# Antibody mutations against the molybdopterin synthase sulfur carrier subunit

The target is the molybdopterin synthase sulfur carrier subunit from Brettanomyces.

Target sequence: MIIISIEYFGPAKRFTNGRSNDDLKFVTSSQIISLQQVLCKLGELYGDAFFQFIIETCGIALNEEYLNVNREIELCDVGKDIPLHNNDGIVIVPPVSSG

Starting antibody Fv, numbered sequentially along each chain: VH: QVQLQQSGPELVRPGASVKISCKASGYFFLNRYMNWVKQRPGQGLEWIGWILPYNSKTKYNEKFKGKATLTVDKSSSTAFMQLSSLTSEDSAVYFCATDEDGALAYWGQGTTVTVSS VL: DIVMTQAAFSNPVTLGTSASISCRSSKSLVNKYGLIQLYWYLQRPGQSPQLLIYRASNRASGVPDRFSGSGSGTDFALRISRVEAEDVGVYYCGQDLEGSETFGTGTKLELK

In silico complex, binder last:
Amino acid sequence: MIIISIEYFGPAKRFTNGRSNDDLKFVTSSQIISLQQVLCKLGELYGDAFFQFIIETCGIALNEEYLNVNREIELCDVGKDIPLHNNDGIVIVPPVSSG
Amino acid sequence: QVQLQQSGPELVRPGASVKISCKASGYFFLNRYMNWVKQRPGQGLEWIGWILPYNSKTKYNEKFKGKATLTVDKSSSTAFMQLSSLTSEDSAVYFCATDEDGALAYWGQGTTVTVSS
Amino acid sequence: DIVMTQAAFSNPVTLGTSASISCRSSKSLVNKYGLIQLYWYLQRPGQSPQLLIYRASNRASGVPDRFSGSGSGTDFALRISRVEAEDVGVYYCGQDLEGSETFGTGTKLELK
Repeated sequence: MIIISIEYFGPAKRFTNGRSNDDLKFVTSSQIISLQQVLCKLGELYGDAFFQFIIETCGIALNEEYLNVNREIELCDVGKDIPLHNNDGIVIVPPVSSG
Repeated sequence: QVQLQQSGPELVRPGASVKISCKASGYFFLNRYMNWVKQRPGQGLEWIGWILPYNSKTKYNEKFKGKATLTVDKSSSTAFMQLSSLTSEDSAVYFCATDEDGALAYWGQGTTVTVSS
Repeated sequence: DIVMTQAAFSNPVTLGTSASISCRSSKSLVNKYGLIQLYWYLQRPGQSPQLLIYRASNRASGVPDRFSGSGSGTDFALRISRVEAEDVGVYYCGQDLEGSETFGTGTKLELK
């Protein structure tokens, strides 16, 4: 079992029914789960519009380091090659609004 | 549970076009590649291409460029493959398959296309 | 283009014994994250292919533990312990390293 913690900030919480975090559980024989599977789970939980918002608008940080997810998607990789390990943390970071 | 239900068998004439469908259920359709695979009688598996339903971006095996066209309808969670300018070489079973971690984890039942004079 | 090479037939095996099926790729299947992008499929007669093993060694959901995968780089094997009659079929290796899928030509498992 792999558990991934997710944090949502700012406008992202409009899609999560106000939740600021989740722990996602994946039953697997592997030691890793892909970012693709996490994003698919978020789309299942919170809908197509949230998935689209993340992909088109947000930054994604893995263990406090930003991923270049938009470039990966442009290069035909929706995170299927990005490994996550048990207890990794993901942060969904919308663009900052002007102050 | 994941299911991929393909349209029924097609008997078509040379030079015609055919469009086959693959209706998906049981998973988040937008963020999984939908792949199409050809298998001629007694032959192995040959990858045609994939489409990402989120943005309709495609990638094709070079061999099938101009032969196959992949599309999706997001609202019905259905993928389509159109084969054009059919010849006897196009007679085959065609599978749709969706990915999980890069693997083709779930497969449709196959659609037989028979091109006859 | 990555070429996946398999023999057309396995060595024939007796029910209840083990079998091994080999696959070789024309280039390393290790991606930039250290993950091996190799997969095994079984196609039983008249059926769709079924995923058995992903990333060289991980069993797919519902696949019995008598199936195991091994290998690294360019040389890979699928091992079947205690072969059963329902294991008869064609085994394909596959890869997706560069965003395209390719399959080996398939290896038919035969029983004595």

All structures and binding outcomes here are computed by a model rather than measured.

## The rim and the first heavy-chain loop

What happens with phenylalanine in place of heavy-chain Tyr27 and aspartate in place of light-chain Glu101?

Result: Predicted affinity increases, making this candidate the best design so far. Either ring only grazes target Glu44, and neither acid has a steady contact. Elsewhere, heavy-chain Lys57 now meets target Asp77 and light-chain Arg55 meets Ile32. The benefit may be indirect, and neither mutation can be credited alone.

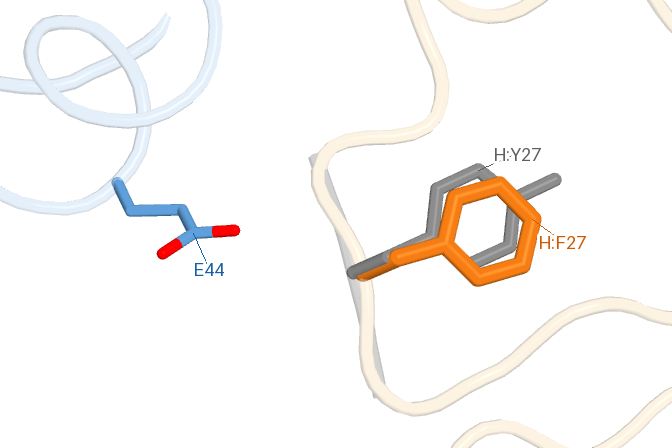
Phenylalanine in place of heavy-chain Tyr27 near target Glu44, with the old side chain gray, the new one orange and target residues blue. These views use one predicted model apiece and draw its polar contacts as dashes; the text follows the consensus of the predictions, so the two can differ.

What about asparagine in place of light-chain Gly99?

Result: Predicted affinity is about the same, so glycine stays. Asparagine adds a hydrogen bond to target Lys80, while heavy-chain Asn31, Tyr33 and Leu52 gain contact with Val78 and Leu52 leaves Cys76. A new hydrogen bond need not pay off, perhaps because it replaces bonds to water.

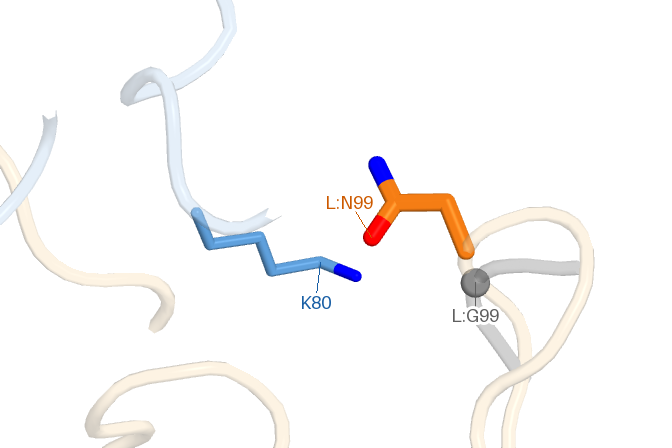
Asparagine in place of light-chain Gly99, with target Lys80.

How does glutamate in place of light-chain Lys32 fare?

Result: The candidate is much less likely to bind, by the model. Neither side chain holds a target contact, though heavy-chain Lys57 loses target Asp77. Local contacts do not explain the drop; the added negative charge may suit this acidic target poorly.

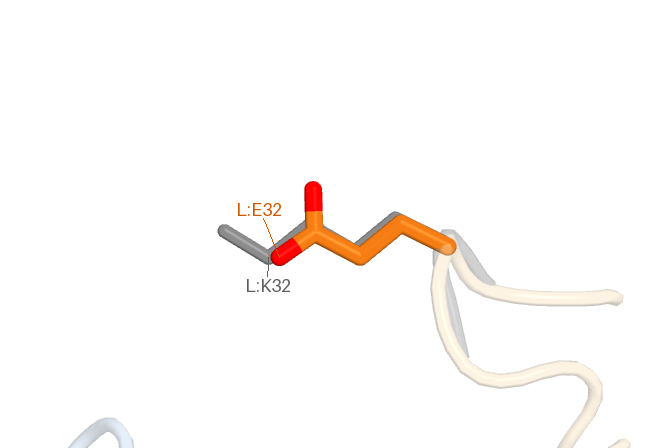
Glutamate in place of light-chain Lys32, with no target residue close enough to draw.

What follows from arginine in place of heavy-chain Asn31?

Result: This mutation is predicted to destabilize the complex severely. Asparagine lies against target Cys40 and Phe51, its backbone hydrogen-bonded to Gln36. With arginine the model cannot place the antibody reliably, plausibly because the long, charged side chain lacks room.

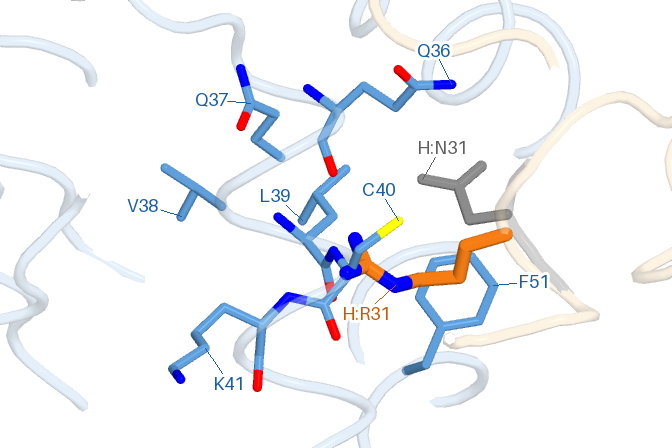
Arginine in place of heavy-chain Asn31, laid onto the earlier pose near target Gln36, Cys40 and Phe51.

## The light-chain framework and the patch around target Phe51

What does phenylalanine in place of light-chain Tyr54 do?

Result: It is predicted to strengthen binding and joins the best design so far. This framework residue gives up its hydrogen bond to target Thr28 but still rests against Ser30. The ring appears to be the useful part, and the hydroxyl may cost more to strip of water than it returns.

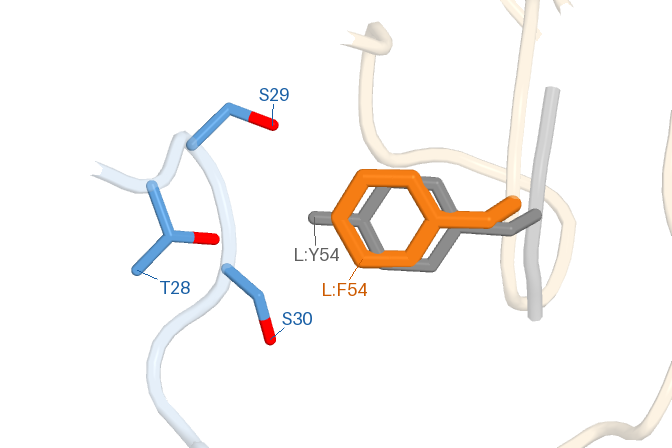
Phenylalanine in place of light-chain Tyr54, with target Thr28, Ser29 and Ser30.

How does the model judge methionine in place of heavy-chain Phe28 together with serine in place of light-chain Arg55?

Result: The pair is computed to be highly unfavorable. Phe28 normally spans target Cys40, Gly43, Glu44, Asp48 and Phe51, and Arg55 leans on Ile32. The candidate has no dependable pose. Losing either the broad ring or arginine's reach could be responsible.

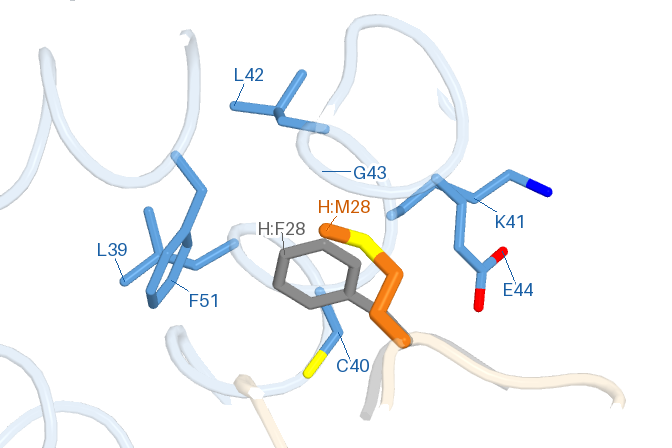
Methionine in place of heavy-chain Phe28, laid onto the earlier pose near target Cys40, Gly43, Glu44 and Phe51.

And tyrosine in place of heavy-chain Leu30?

Result: Predicted affinity decreases. Both side chains sit against target Asp48 and Phe51, so the contacts offer no explanation. The smaller, nonpolar leucine may simply fit better.

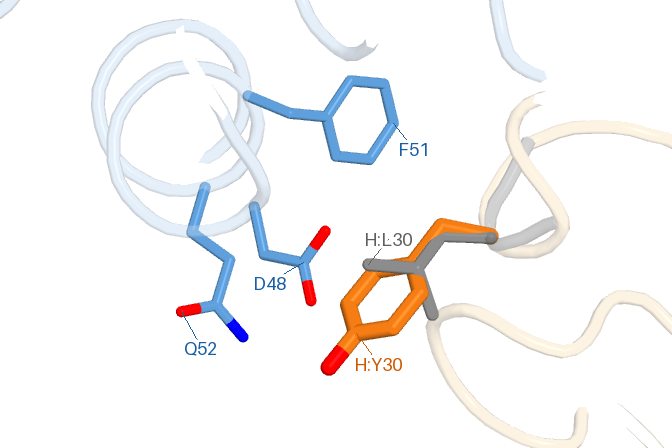
Tyrosine in place of heavy-chain Leu30, with target Asp48, Phe51 and Gln52.

What comes of aspartate in place of heavy-chain Asn55 plus isoleucine in place of light-chain Phe54?

Result: Together they are predicted to weaken binding greatly. Aspartate brushes target Ile73, where asparagine has no steady partner, and isoleucine loses the ring's contact with Ser30. The extra charge, the missing ring or both may be at fault.

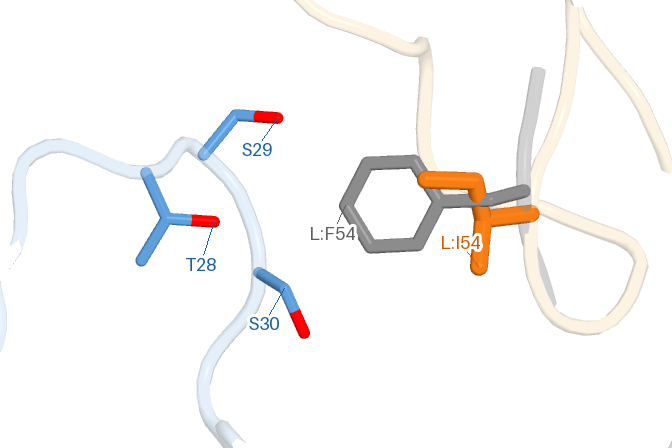
Isoleucine in place of light-chain Phe54, with target Thr28, Ser29 and Ser30.

## The second and third heavy-chain loops and the light-chain loops

What if the heavy chain has leucine in place of Tyr54 and asparagine in place of Glu100?

Result: Predicted affinity falls sharply. Tyrosine covers target Phe51, Gln52 and Ile55 and hydrogen-bonds to Glu56; leucine retains only Phe51. Position 100 trades packing against target Gln37 for a hydrogen bond to it. The lost tyrosine contacts are a likely cause, though this pair cannot establish that.

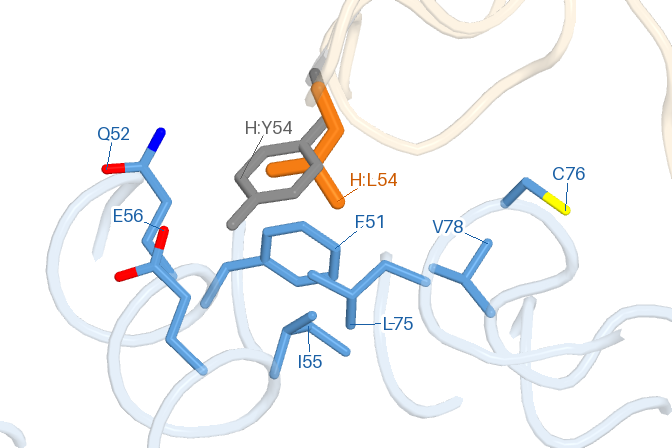
Leucine in place of heavy-chain Tyr54, with target Phe51, Gln52, Ile55 and Glu56.

What is the effect of arginine in place of heavy-chain Gly102 with aspartate in place of light-chain Arg55?

Result: By the model, binding becomes far less likely. Gly102 lies just within reach of target Lys80 and Arg55 touches Ile32, but the mutated antibody's placement is uncertain. A bulky positive group near lysine and an acid replacing arginine are both plausible liabilities.

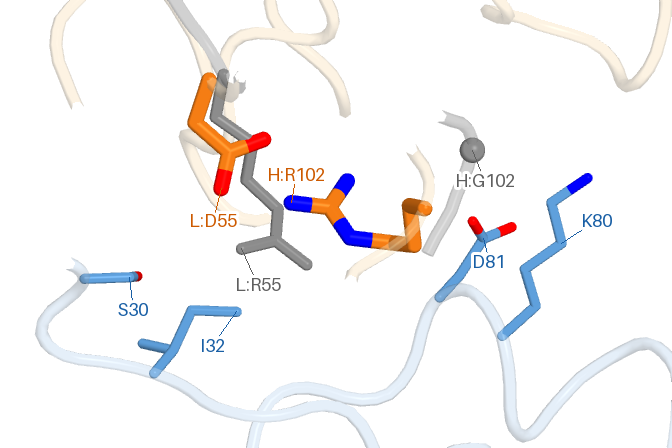
Arginine in place of heavy-chain Gly102 and aspartate in place of light-chain Arg55, laid onto the earlier pose near target Ser30, Ile32, Lys80 and Asp81.

Where does histidine in place of light-chain Tyr33 lead?

Result: The change is computed to be roughly neutral and is not kept. Both rings lie against target Asp81 and Pro83, suggesting that a flat face matters more than the hydroxyl.

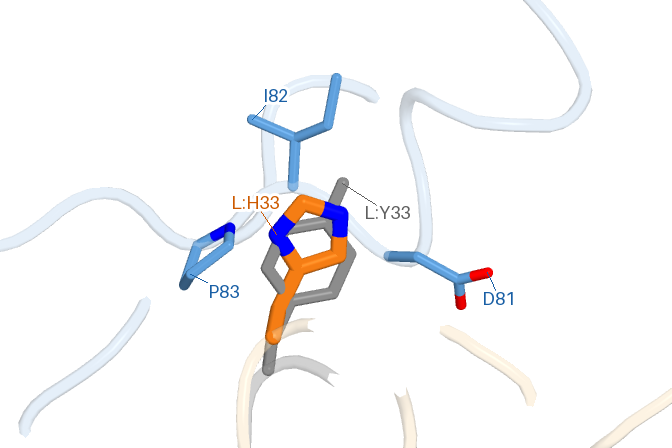
Histidine in place of light-chain Tyr33, with target Asp81, Ile82 and Pro83.

How does isoleucine in place of heavy-chain Tyr54 perform?

Result: It is predicted to destabilize the complex. Isoleucine keeps target Phe51 and Ile55 but loses Gln52 and the hydrogen bond to Glu56, while heavy-chain Phe28 slips off Glu44. This single mutation suggests that the site needs tyrosine's reach and polar tip as well as a hydrophobic surface.

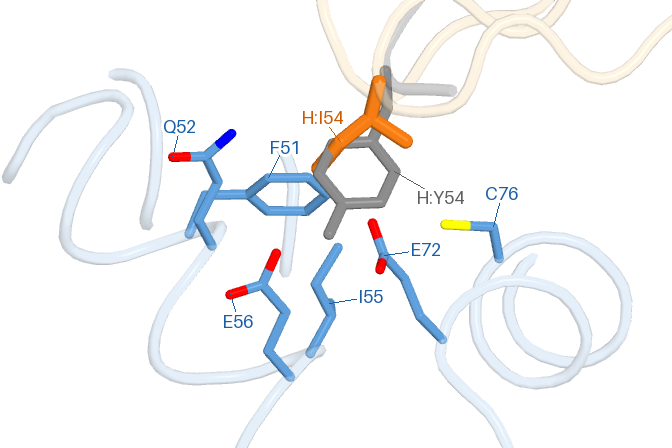
Isoleucine in place of heavy-chain Tyr54, with target Phe51, Gln52, Ile55 and Glu56.

What about leucine in place of light-chain Asp96?

Result: The mutation is computed to be unfavorable. Aspartate makes marginal contact with target Lys80 and leucine makes no steady contact, although light-chain Arg55 gains a hydrogen bond to Ser30. Even a loose attraction between opposite charges may be worth keeping.

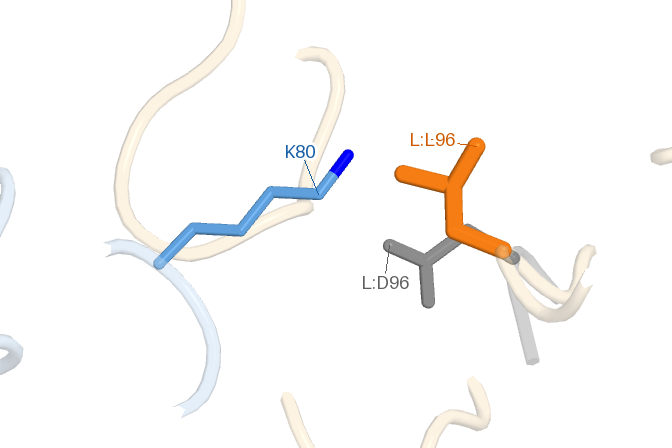
Leucine in place of light-chain Asp96, with target Lys80.

What happens with leucine in place of light-chain Asn58?

Result: Predicted affinity decreases steeply. Both residues touch target Ser30, but heavy-chain Tyr33 loses a hydrogen bond to Asp77. Leucine may suit this polar loop badly, though the local contacts leave so large a loss unexplained.

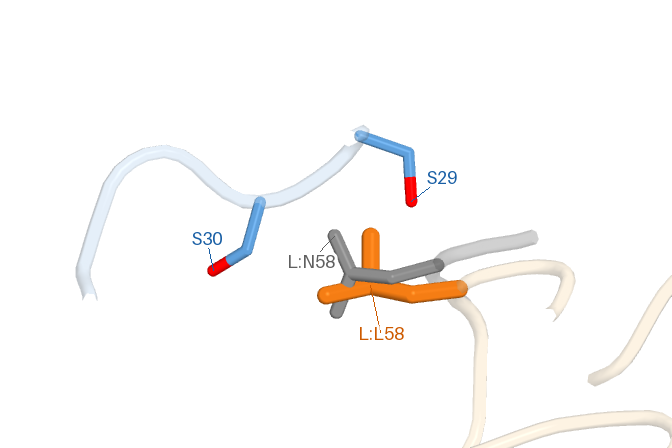
Leucine in place of light-chain Asn58, with target Ser29 and Ser30.

## The heavy-chain loops facing the target helices

How does glutamate in place of heavy-chain Asn55 compare?

Result: This candidate is less likely to bind, by the model. Unlike asparagine, glutamate skims target Glu72, Ile73 and Cys76, and light-chain Arg55 picks up a hydrogen bond to Ser30. Repulsion from nearby target acids could explain the loss, and would also fit the earlier candidate with aspartate here.

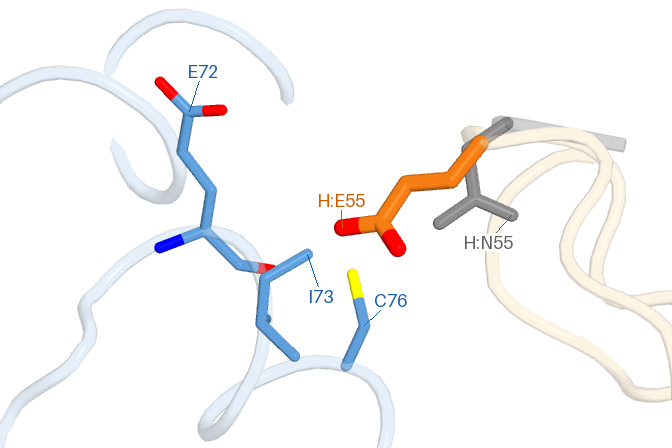
Glutamate in place of heavy-chain Asn55, with target Glu72, Ile73 and Cys76.

What if the heavy chain carries methionine in place of Tyr54 and threonine in place of Asp99?

Result: The combination is predicted to weaken binding substantially. Methionine reaches target Phe51 and Ile55 but misses Gln52 and Glu56. Threonine drops aspartate's hydrogen bond to Gln36, and heavy-chain Leu30 loses Phe51. Both mutations remove polar anchors, so their shares cannot be separated.

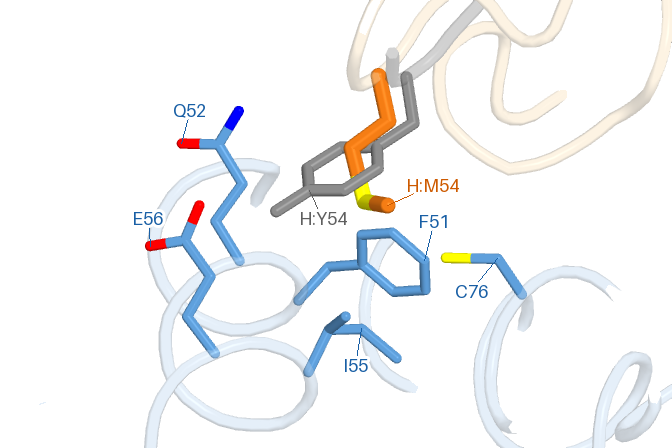
Methionine in place of heavy-chain Tyr54, with target Phe51, Gln52, Ile55 and Glu56.

What does glycine in place of heavy-chain Asn31 bring?

Result: Glycine is predicted to stabilize the complex, and this becomes the best design so far. Packing against target Cys40 and Phe51 disappears, but the backbone hydrogen bond to Gln36 survives and heavy-chain Tyr33 gains Val78. Taken with the arginine outcome, this suggests a tight spot where the backbone does the work.

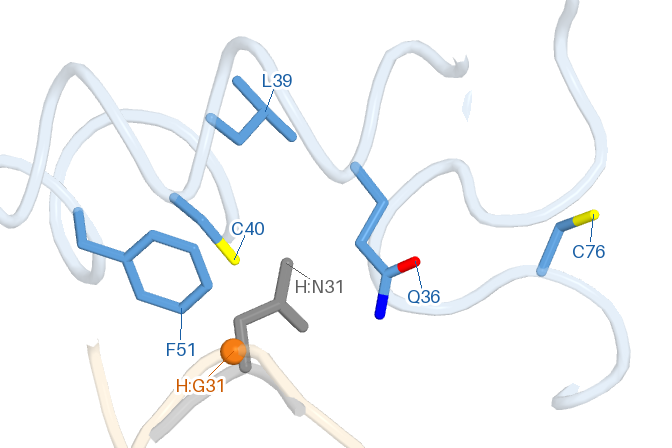
Glycine in place of heavy-chain Asn31, with target Gln36, Cys40 and Phe51.

What follows when the heavy chain has leucine in place of Phe28 and aspartate in place of Leu52?

Result: The pair is computed to be strongly unfavorable. It removes the ring spanning target Cys40 and Phe51 and puts a charge where Leu52 meets nonpolar Val78. The model finds no trustworthy arrangement, and either mutation could account for that.

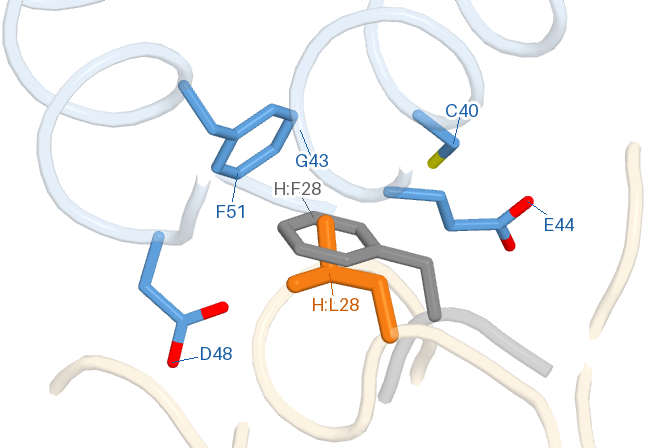
Leucine in place of heavy-chain Phe28, with target Cys40, Gly43, Glu44, Asp48 and Phe51.

## The whole interface

The best design overall carries heavy-chain Phe27 and Gly31 with light-chain Phe54 and Asp101. Its predicted affinity is far above that of the start, and its interface is modelled with confidence.

Final sequence: VH: QVQLQQSGPELVRPGASVKISCKASGFFFLGRYMNWVKQRPGQGLEWIGWILPYNSKTKYNEKFKGKATLTVDKSSSTAFMQLSSLTSEDSAVYFCATDEDGALAYWGQGTTVTVSS VL: DIVMTQAAFSNPVTLGTSASISCRSSKSLVNKYGLIQLYWYLQRPGQSPQLLIFRASNRASGVPDRFSGSGSGTDFALRISRVEAEDVGVYYCGQDLEGSDTFGTGTKLELK

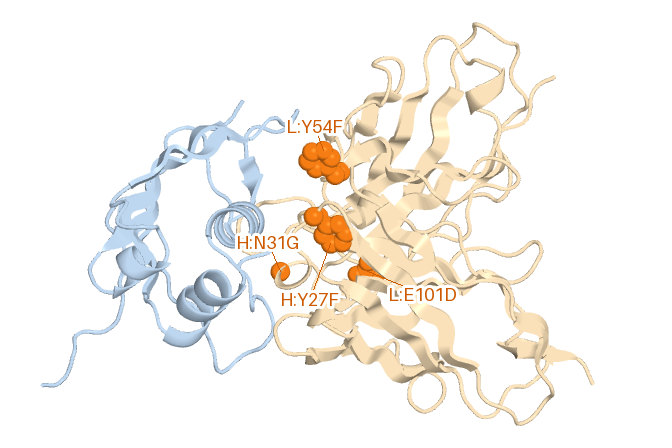
The final complex, with the target pale blue, the binder pale orange and side chains that differ from the start as orange spheres.

What does this target want from a binder? Around target Phe51, the predictions favor heavy-chain leucine at 30, tyrosine at 54 to reach Glu56, and glycine at 31 with its backbone bonded to Gln36. They also favor keeping heavy-chain Phe28, although it is only ever changed alongside another residue.

In the final model, heavy-chain Asp99 and Asp101 hydrogen-bond to the target's Ser34, Gln36 and Gln37 region, while Tyr33 and Leu52 cover Val78. Salt bridges join heavy-chain Lys57 to target Glu74 and Asp77, and light-chain Asp96 to Lys80. On the light chain, the predictions favor phenylalanine at 54 and asparagine at 58 beside target Ser30, and accept tyrosine or histidine at 33 against Pro83.

The predictions argue against bulk at heavy-chain 31, nonaromatic replacements at heavy-chain 54, leucine at light-chain 58 or 96, and new acids at light-chain 32 or heavy-chain 55. On the weaker evidence of paired mutations, they also favor leaving light-chain Arg55 in place against target Ile32.